Designing a nanobody against oligo-1,6-glucosidase

The target is an oligo-1,6-glucosidase from a bioreactor metagenome, and the sequence used may be just one domain of it.

Target sequence: MSHYKHLIRLRKAQPVYAEGTFELILKNHPQVFAYLRKSDTKQVLVLTNLSRNPCQVDLPTRVANKKWQLLSTNTADMPAVAKRLQMQPYDAWVFEEIG

The site is a patch of strands, rich in aromatic and aliphatic side chains, with neighbouring loops that carry several charged residues. The binder is a 121-residue nanobody.

Starting binder: QVQLQESGGGLEQPGGSLRLSCATSGVISSLDIIGWYRQAPGKQRELVATFLLGDIIYYADFVEGRFTISRDNAKNTVYLQMNGLRPEDTAVYYCHAMDVSLPPVRLFEYWGQGTQVTVSS

In silico complex, binder last:
Amino acid sequence: MSHYKHLIRLRKAQPVYAEGTFELILKNHPQVFAYLRKSDTKQVLVLTNLSRNPCQVDLPTRVANKKWQLLSTNTADMPAVAKRLQMQPYDAWVFEEIG
Amino acid sequence: QVQLQESGGGLEQPGGSLRLSCATSGVISSLDIIGWYRQAPGKQRELVATFLLGDIIYYADFVEGRFTISRDNAKNTVYLQMNGLRPEDTAVYYCHAMDVSLPPVRLFEYWGQGTQVTVSS
């Protein structure tokens, strides 16, 4: 409880994670829910395959051309950002912009 | 650590209704994802319905308007109202949540223990 409550408070205080700092991407993709969390200095990219089926994802060029570091995933694989990605069922990946 | 606790499962007739509840130990309005999956025997776990980034709602195609996800932020509880139940809805229903936290930026994924829904003739 206290650890999670503390993280929630920090999240609300950080510009990247404040409501209204999200940008949805891939809005028309039938399987993938994806978004950027933005601040003046950093971006976080979150990609989730909401489907039981594997899928391919074509990222917008402006997102794909940035440098990203994998921060967290719910899979054993070590995915990296590319223009075209392959996601397995229910994959969730979190990347932070570097540089 | 977020705990998710489901209730409300049971045995119903085809066409009947059930309301599932998922009580959370965290603040549900701050979770990136909170919703429901199901798993029938011998099948893969599949998404049923979920809240995304607070207010966006996603339903799997098989729901066909029969189920409604809702929440009570003051009680930190998410609900699944299941109407028009069919035998193929028989499954264990799991509450699921994801949170992207700071610092450091990490993905946390949480699952409840599940509640059995059985629809028989």

Residues are numbered sequentially along each chain, without an antibody numbering scheme. All structures and binding effects here are model predictions, and experiments might disagree. Every mutation is in the binder, and each mutant is made from and compared with the template, meaning the best design so far.

1. Problem: Would P103R and V105I, both in CDR3, be a step backward for this binder? Solution: No, a predicted step forward, and this mutant becomes the template. Pro103 grazes the target's Leu7, while Arg103 grazes its Glu19. The larger Ile105 keeps valine's packing on the target's Val44 and Leu71 but trades Tyr17 for Glu96. As the pose shifts, the binder's Asp32 and Val100 gain packing on the target's Tyr35 and Val46, respectively. A closer fit may explain the gain, though neither mutation can be credited alone.

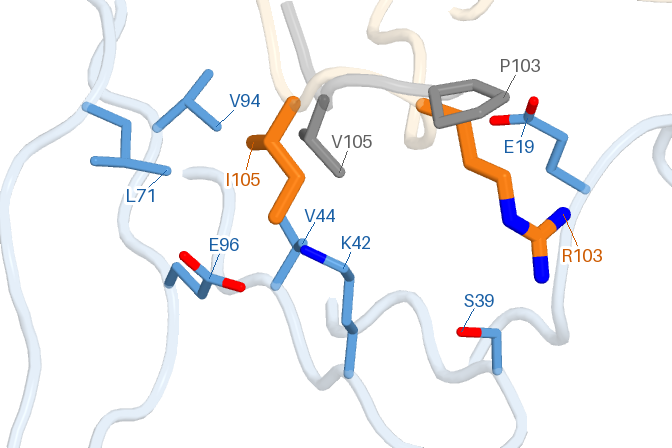
P103R and V105I near the target's Glu19, Val44, Leu71 and Glu96, with old side chains gray, new ones orange and target residues blue. Each close-up shows one of several predicted models, with close polar atoms joined by dashes; the text goes by what most predictions agree on, which may be fewer bonds.

2. Problem: Do I33L in CDR1 and L53G in CDR2 render the binder less effective? Solution: No; it is predicted to be about equally effective, so the template stays. Leu33 rests on the target's Phe33, as isoleucine does. Glycine gives up Leu53's packing on the target's Tyr17, Phe22, Phe33 and Tyr35, only brushing Pro15 and Phe33. The contacts do not explain why this loss costs so little.

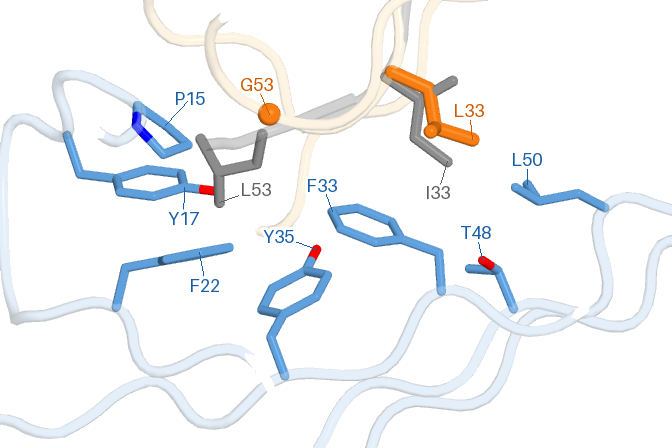
I33L and L53G beside the target's Tyr17, Phe22, Phe33 and Tyr35.

3. Problem: Is binding worse or better with Y58H in CDR2? Solution: Neither; predicted binding is essentially unchanged, and the template stays. Tyr58 packs on the target's His6 and Leu50, and histidine retains Leu50. A smaller, more polar ring apparently covers that leucine well enough.

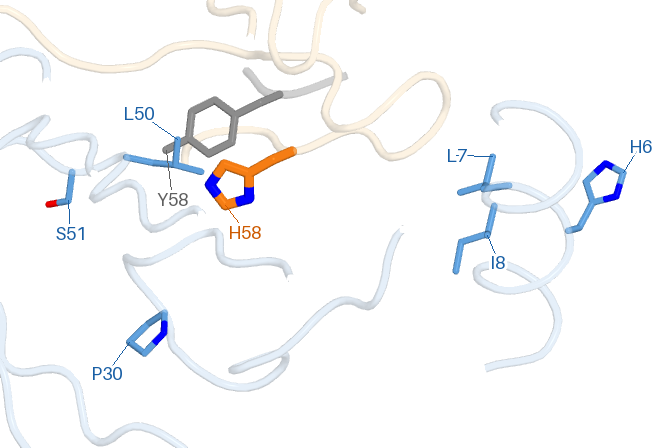
Y58H with the target's His6, Pro30 and Leu50.

4. Problem: What would you expect L53F in CDR2 and L107I in CDR3 to do to binding? Solution: Probably weaken it greatly, so both are dropped. No reliable pose emerges. In the template, Leu53 nestles among target aromatics, while Leu107 packs on the target's Thr73, Asn74, Ala92 and Val94 and hydrogen-bonds through its backbone to Ser72. Phenylalanine may be too bulky, or isoleucine's branching near the backbone may disturb the fit.

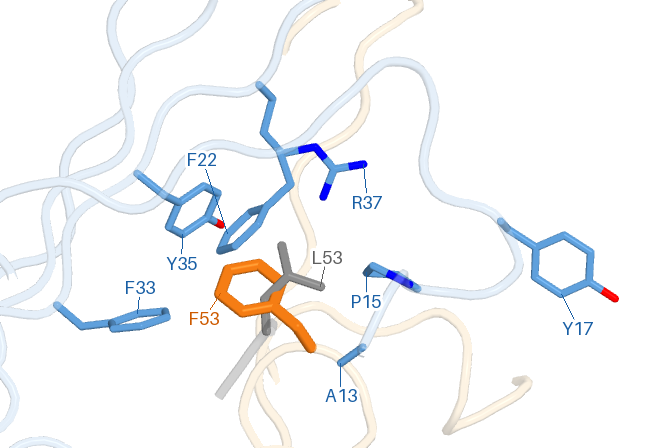
L53F with the target's Tyr17, Phe22, Phe33 and Tyr35.

5. Problem: Will I56R in CDR2 let the binder engage the target more strongly? Solution: Yes, more strongly by prediction, and this becomes the template. Ile56 packs on the target's Leu10 and Leu24. In a shifted pose, arginine keeps Leu24 and hydrogen-bonds to the backbone of the target's Lys27. Its long stem and polar tip probably suit a spot where a hydrophobic strand residue lies near exposed loop backbone.

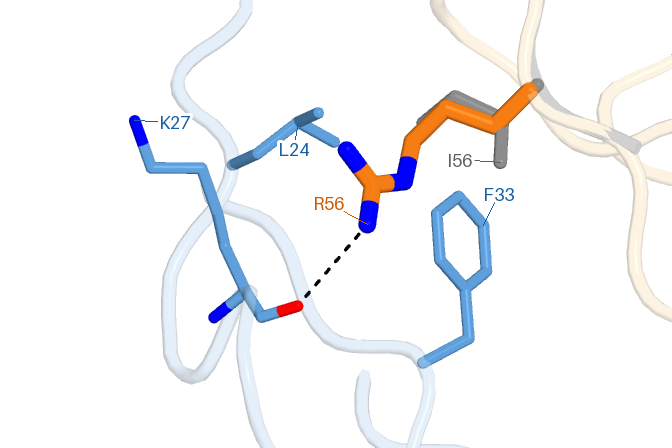
I56R with the target's Leu24, Lys27 and Phe33.

6. Problem: Would Y58F in CDR2 and D99Y in CDR3 set this binder back? Solution: No, the prediction is more like standing still, and neither is kept. The pose moves, but Phe58 covers the target's Leu50 as tyrosine does, suggesting that the hydroxyl is dispensable. Position 99 has no stable target contact with either side chain.

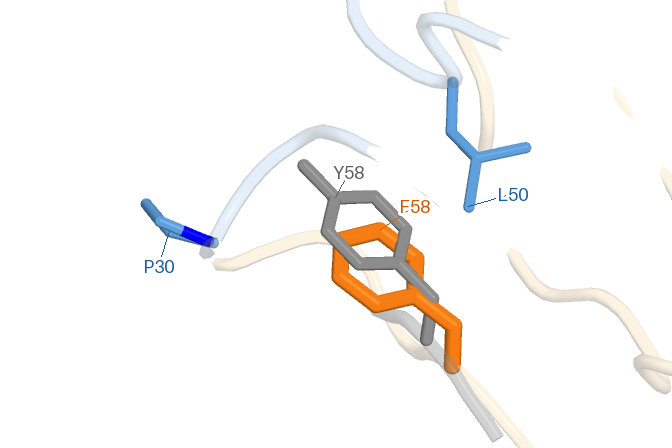
Y58F with the target's Pro30 and Leu50.

7. Problem: Do S30D in CDR1 and I105V in CDR3 make the binder less effective? Solution: No; it is modelled as equally effective, and the template stands. Neither Ser30 nor Asp30 holds a steady contact. Valine at 105 keeps the target's Val44 and Leu71, exchanging Ser39 and Glu96 for Lys42. Isoleucine's extra carbon seems to matter little here.

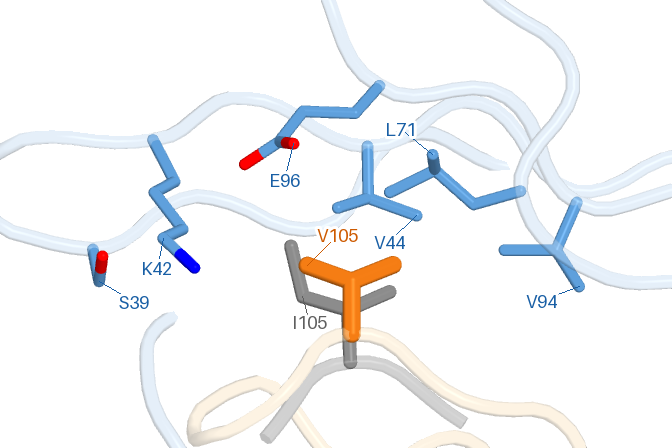
I105V among the target's Lys42, Val44, Leu71 and Glu96.

8. Problem: Is binding worse or better with D32K in CDR1 and V100R in CDR3? Solution: Far worse in the prediction, so both are discarded. The mutant finds no convincing pose. The template's Asp32 hydrogen-bonds to the target's Tyr35 and forms a salt bridge with Arg37, while Val100 packs on the target's Val46 and Val94 and makes a backbone hydrogen bond to Arg37. Added positive charges near that arginine plausibly repel it, and Arg100 may also fit poorly against the valines.

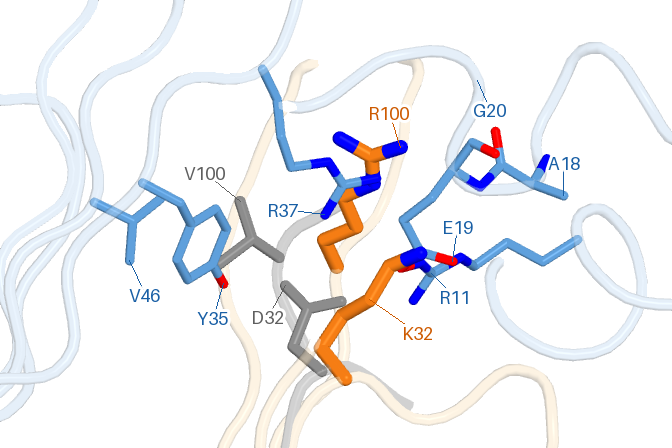
D32K and V100R near the target's Tyr35, Arg37 and Val46.

9. Problem: What, if anything, should L52V in CDR2 and S101V in CDR3 do to binding strength? Solution: They are expected to weaken it sharply, and the template stays. Leu52 spans the target's Phe33 and Leu50, but in a shifted pose the shorter valine reaches only Phe33. Position 101 makes no lasting contact either way. Lost reach is a plausible cause, although Val101 could also alter the loop's shape.

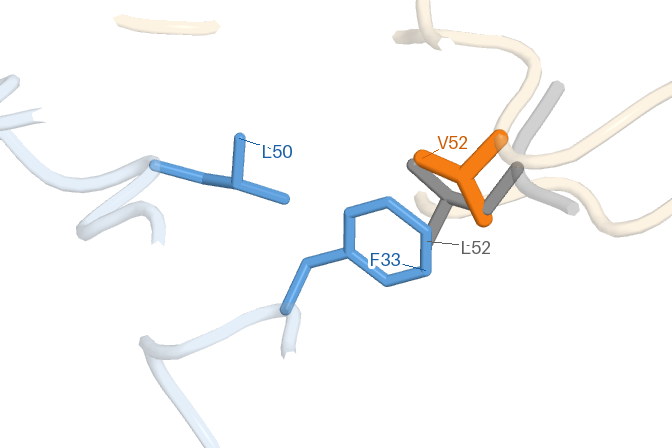
L52V with the target's Phe33 and Leu50.

10. Problem: Will I33L in CDR1 and Y58F in CDR2 let the binder engage more strongly? Solution: Yes, stronger binding is predicted, making this the template. Leu33 extends isoleucine's contact with the target's Phe33 to Leu50, which Phe58 still covers. The pose shifts: the binder's framework Leu47 gains packing on the target's Tyr90, while framework Arg45 loses its backbone hydrogen bond there. Both mutations appeared earlier in neutral pairs, so the benefit may come from jointly enclosing Leu50 in nonpolar side chains.

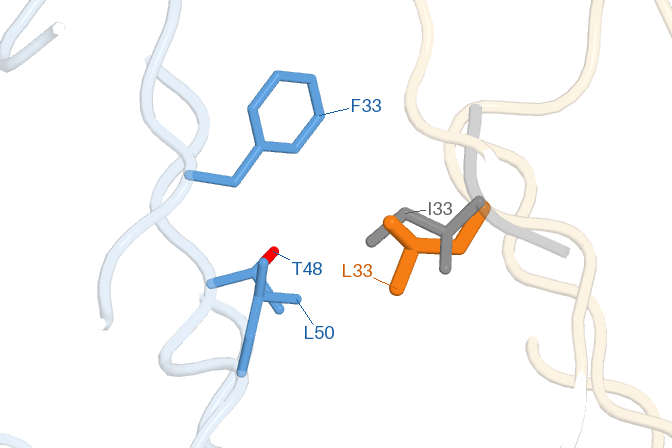
I33L with the target's Phe33, Thr48 and Leu50.

11. Problem: Would V27R in CDR1 and E109L in CDR3 be a step backward? Solution: Yes, predicted binding worsens greatly, and neither is kept. Position 27 has no steady contact before or after. Leu109 touches the target's Asn74 but cannot hydrogen-bond to it as glutamate does. The pose moves, costing the binder's Leu33 its packing and Leu47 its backbone bond to the target's Tyr90. Glu109 may help hold the orientation, though Arg27 cannot be cleared of blame.

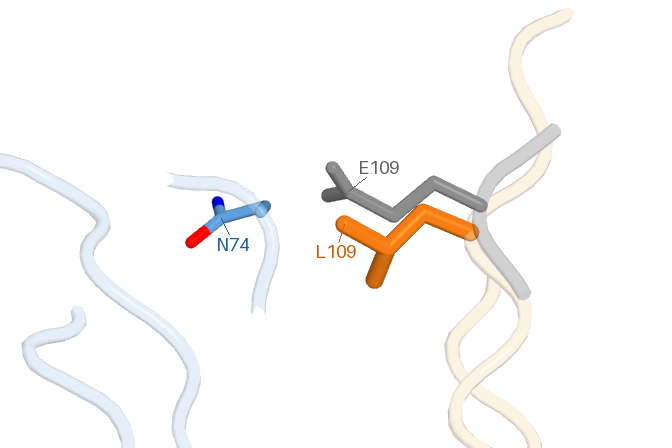
E109L beside the target's Asn74.

12. Problem: Do I105D and R106P, both in CDR3, render the binder less effective? Solution: No; it is computed to be about as effective, and the template remains. Asp105 abandons isoleucine's packing on the target's Val44, Leu71 and Glu96, and Pro106 loses arginine's faint touch on Ser72. In the shifted pose, the binder's Asp32 and Leu53 gain packing on the target's Arg37, which may compensate.

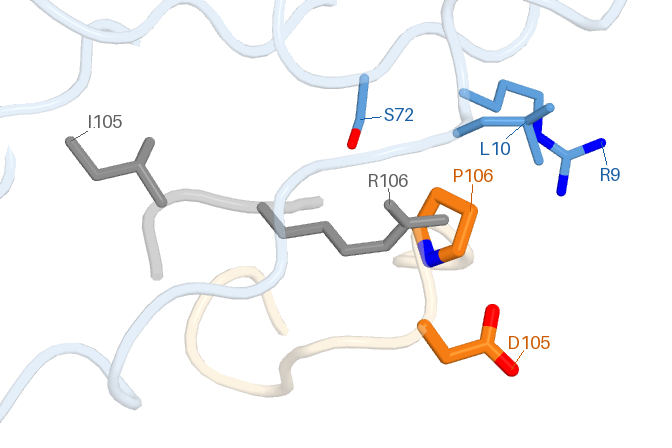
I105D and R106P with the target's Arg9, Leu10 and Ser72.

13. Problem: Is binding worse or better with V27W in CDR1 and D99W in CDR3? Solution: Neither, according to the model, so the template stays. Both original residues lack steady contacts. With the pose shifted, Trp27 grazes the target's Leu10 and Trp99 packs on it. Extra hydrophobic contact outside the main patch seems to add little.

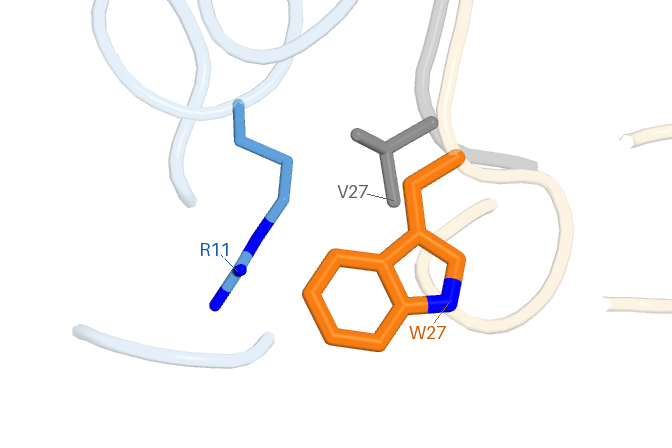
V27W near the target's Arg11.

14. Problem: What would you expect D55G in CDR2 to do to binding? Solution: Probably strengthen it, and on that prediction the mutant becomes the template. Neither residue keeps a contact with the target, and the binder's Leu53 even loses its packing on the target's Tyr35, so contacts do not explain the gain. Glycine may ease the CDR2 turn or remove an unhelpful charge.

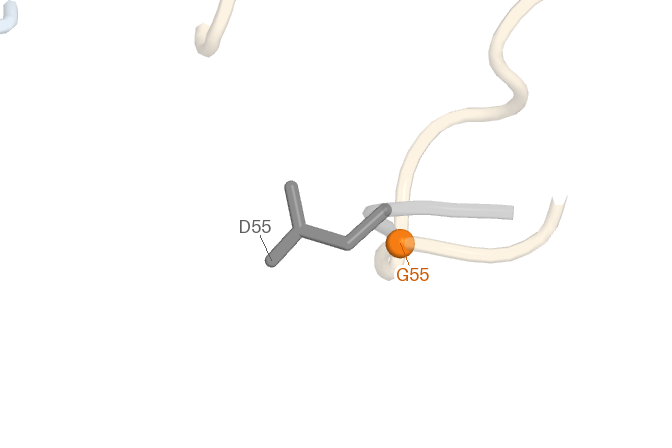
D55G, with no target residue close enough to be drawn.

15. Problem: Will F58W in CDR2 and L102Y in CDR3 let the binder engage more strongly? Solution: No, about as strongly in the prediction, and neither is kept. Trp58 retains the target's Leu50 and adds a hydrogen bond to the backbone of Pro30. Tyr102 keeps leucine's packing on the target's Arg37 and Val44, gains Tyr17 and hydrogen-bonds to Tyr35, but loses the packing and backbone bond with Glu19. The pose shifts and the binder's Asp32 loses its salt bridge, so gains and losses may cancel.

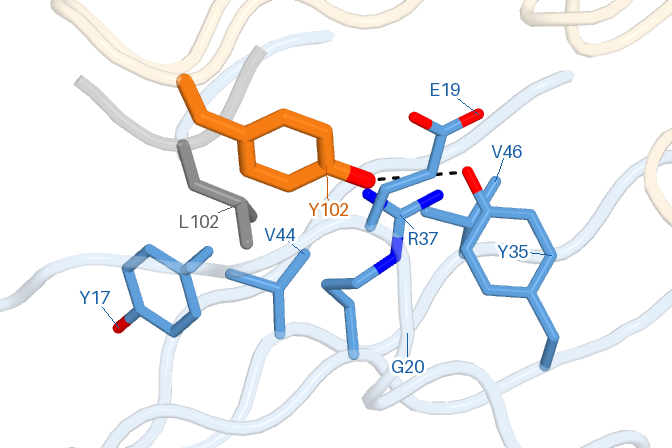
L102Y among the target's Tyr17, Glu19, Tyr35, Arg37 and Val44.

16. Problem: Would D32W in CDR1 and R56F in CDR2 be a step backward? Solution: Yes, a large predicted one, and the template stays. In a shifted pose, Trp32 packs on the target's Tyr35, Val46, Thr48 and Ala92, but forfeits aspartate's hydrogen bond and salt bridge. Phe56 packs on the target's Leu10, Leu24 and Phe33, without arginine's bond to Lys27. Added bulk apparently cannot replace these polar links, though each mutation's share is unknown.

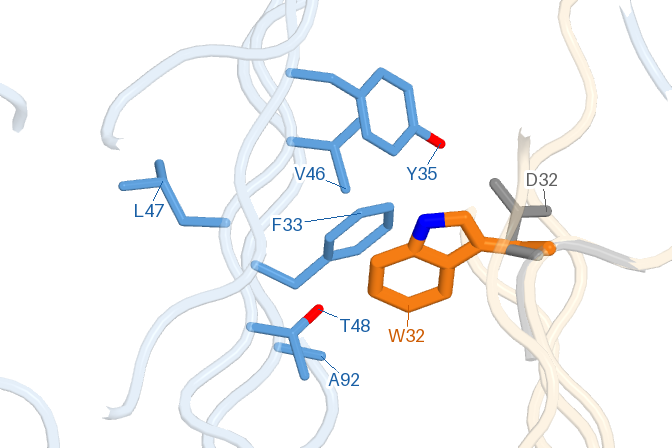
D32W with the target's Tyr35, Val46, Thr48 and Ala92.

17. Problem: Does S30M in CDR1 make the binder less effective? Solution: No; it is predicted to be equally effective, and the template is unchanged. Ser30 now rests on the target's Tyr17, and methionine reaches Val16 as well. Extra packing on this loop appears to bring no benefit.

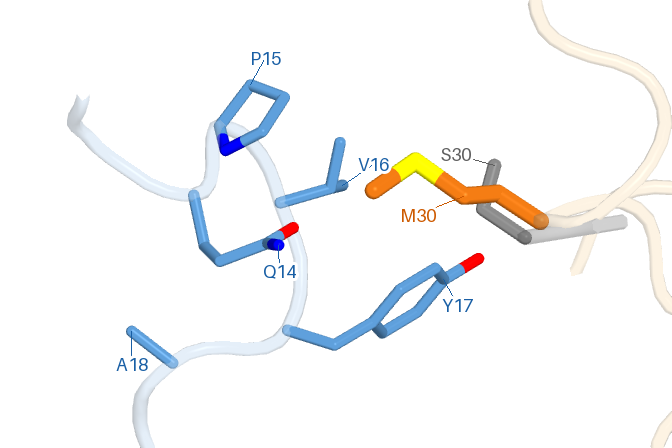
S30M beside the target's Val16 and Tyr17.

The best design overall is mutant 14, carrying I33L, D55G, I56R, Y58F, P103R and V105I. It is predicted to bind far better than the starting nanobody, with a confidently modelled interface.

Final binder: QVQLQESGGGLEQPGGSLRLSCATSGVISSLDLIGWYRQAPGKQRELVATFLLGGRIFYADFVEGRFTISRDNAKNTVYLQMNGLRPEDTAVYYCHAMDVSLRPIRLFEYWGQGTQVTVSS

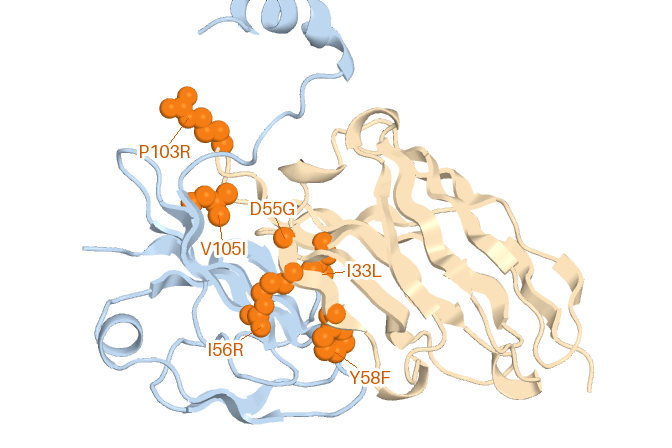
The final complex, with the target pale blue, the binder pale orange and side chains that differ from the start shown as orange spheres.

The predictions favor a binder that covers the target's Phe33 and Leu50 with leucines at 33 and 52, backed by a ring at 58. Val100 and Leu107 supply aliphatic packing on the target's Val46, Ala92 and Val94, while the binder's framework Tyr37, Glu46 and Leu47 hold the target's Tyr90 and Arg52. Around this core they favor matched polar groups: Asp32 facing the target's Tyr35 and Arg37, Arg56 reaching the Lys27 backbone, and Glu109 meeting Asn74. Glycine is preferred to aspartate at 55, whereas binder positions 30, 99 and 105 look tolerant.

The warnings all come from paired mutations, so they are less certain. The predictions discourage positive charge near the target's Arg37, shortening Leu52, combining a bulkier residue at 53 with isoleucine at 107, and exchanging the polar side chains at 32, 56 and 109 for hydrophobic ones.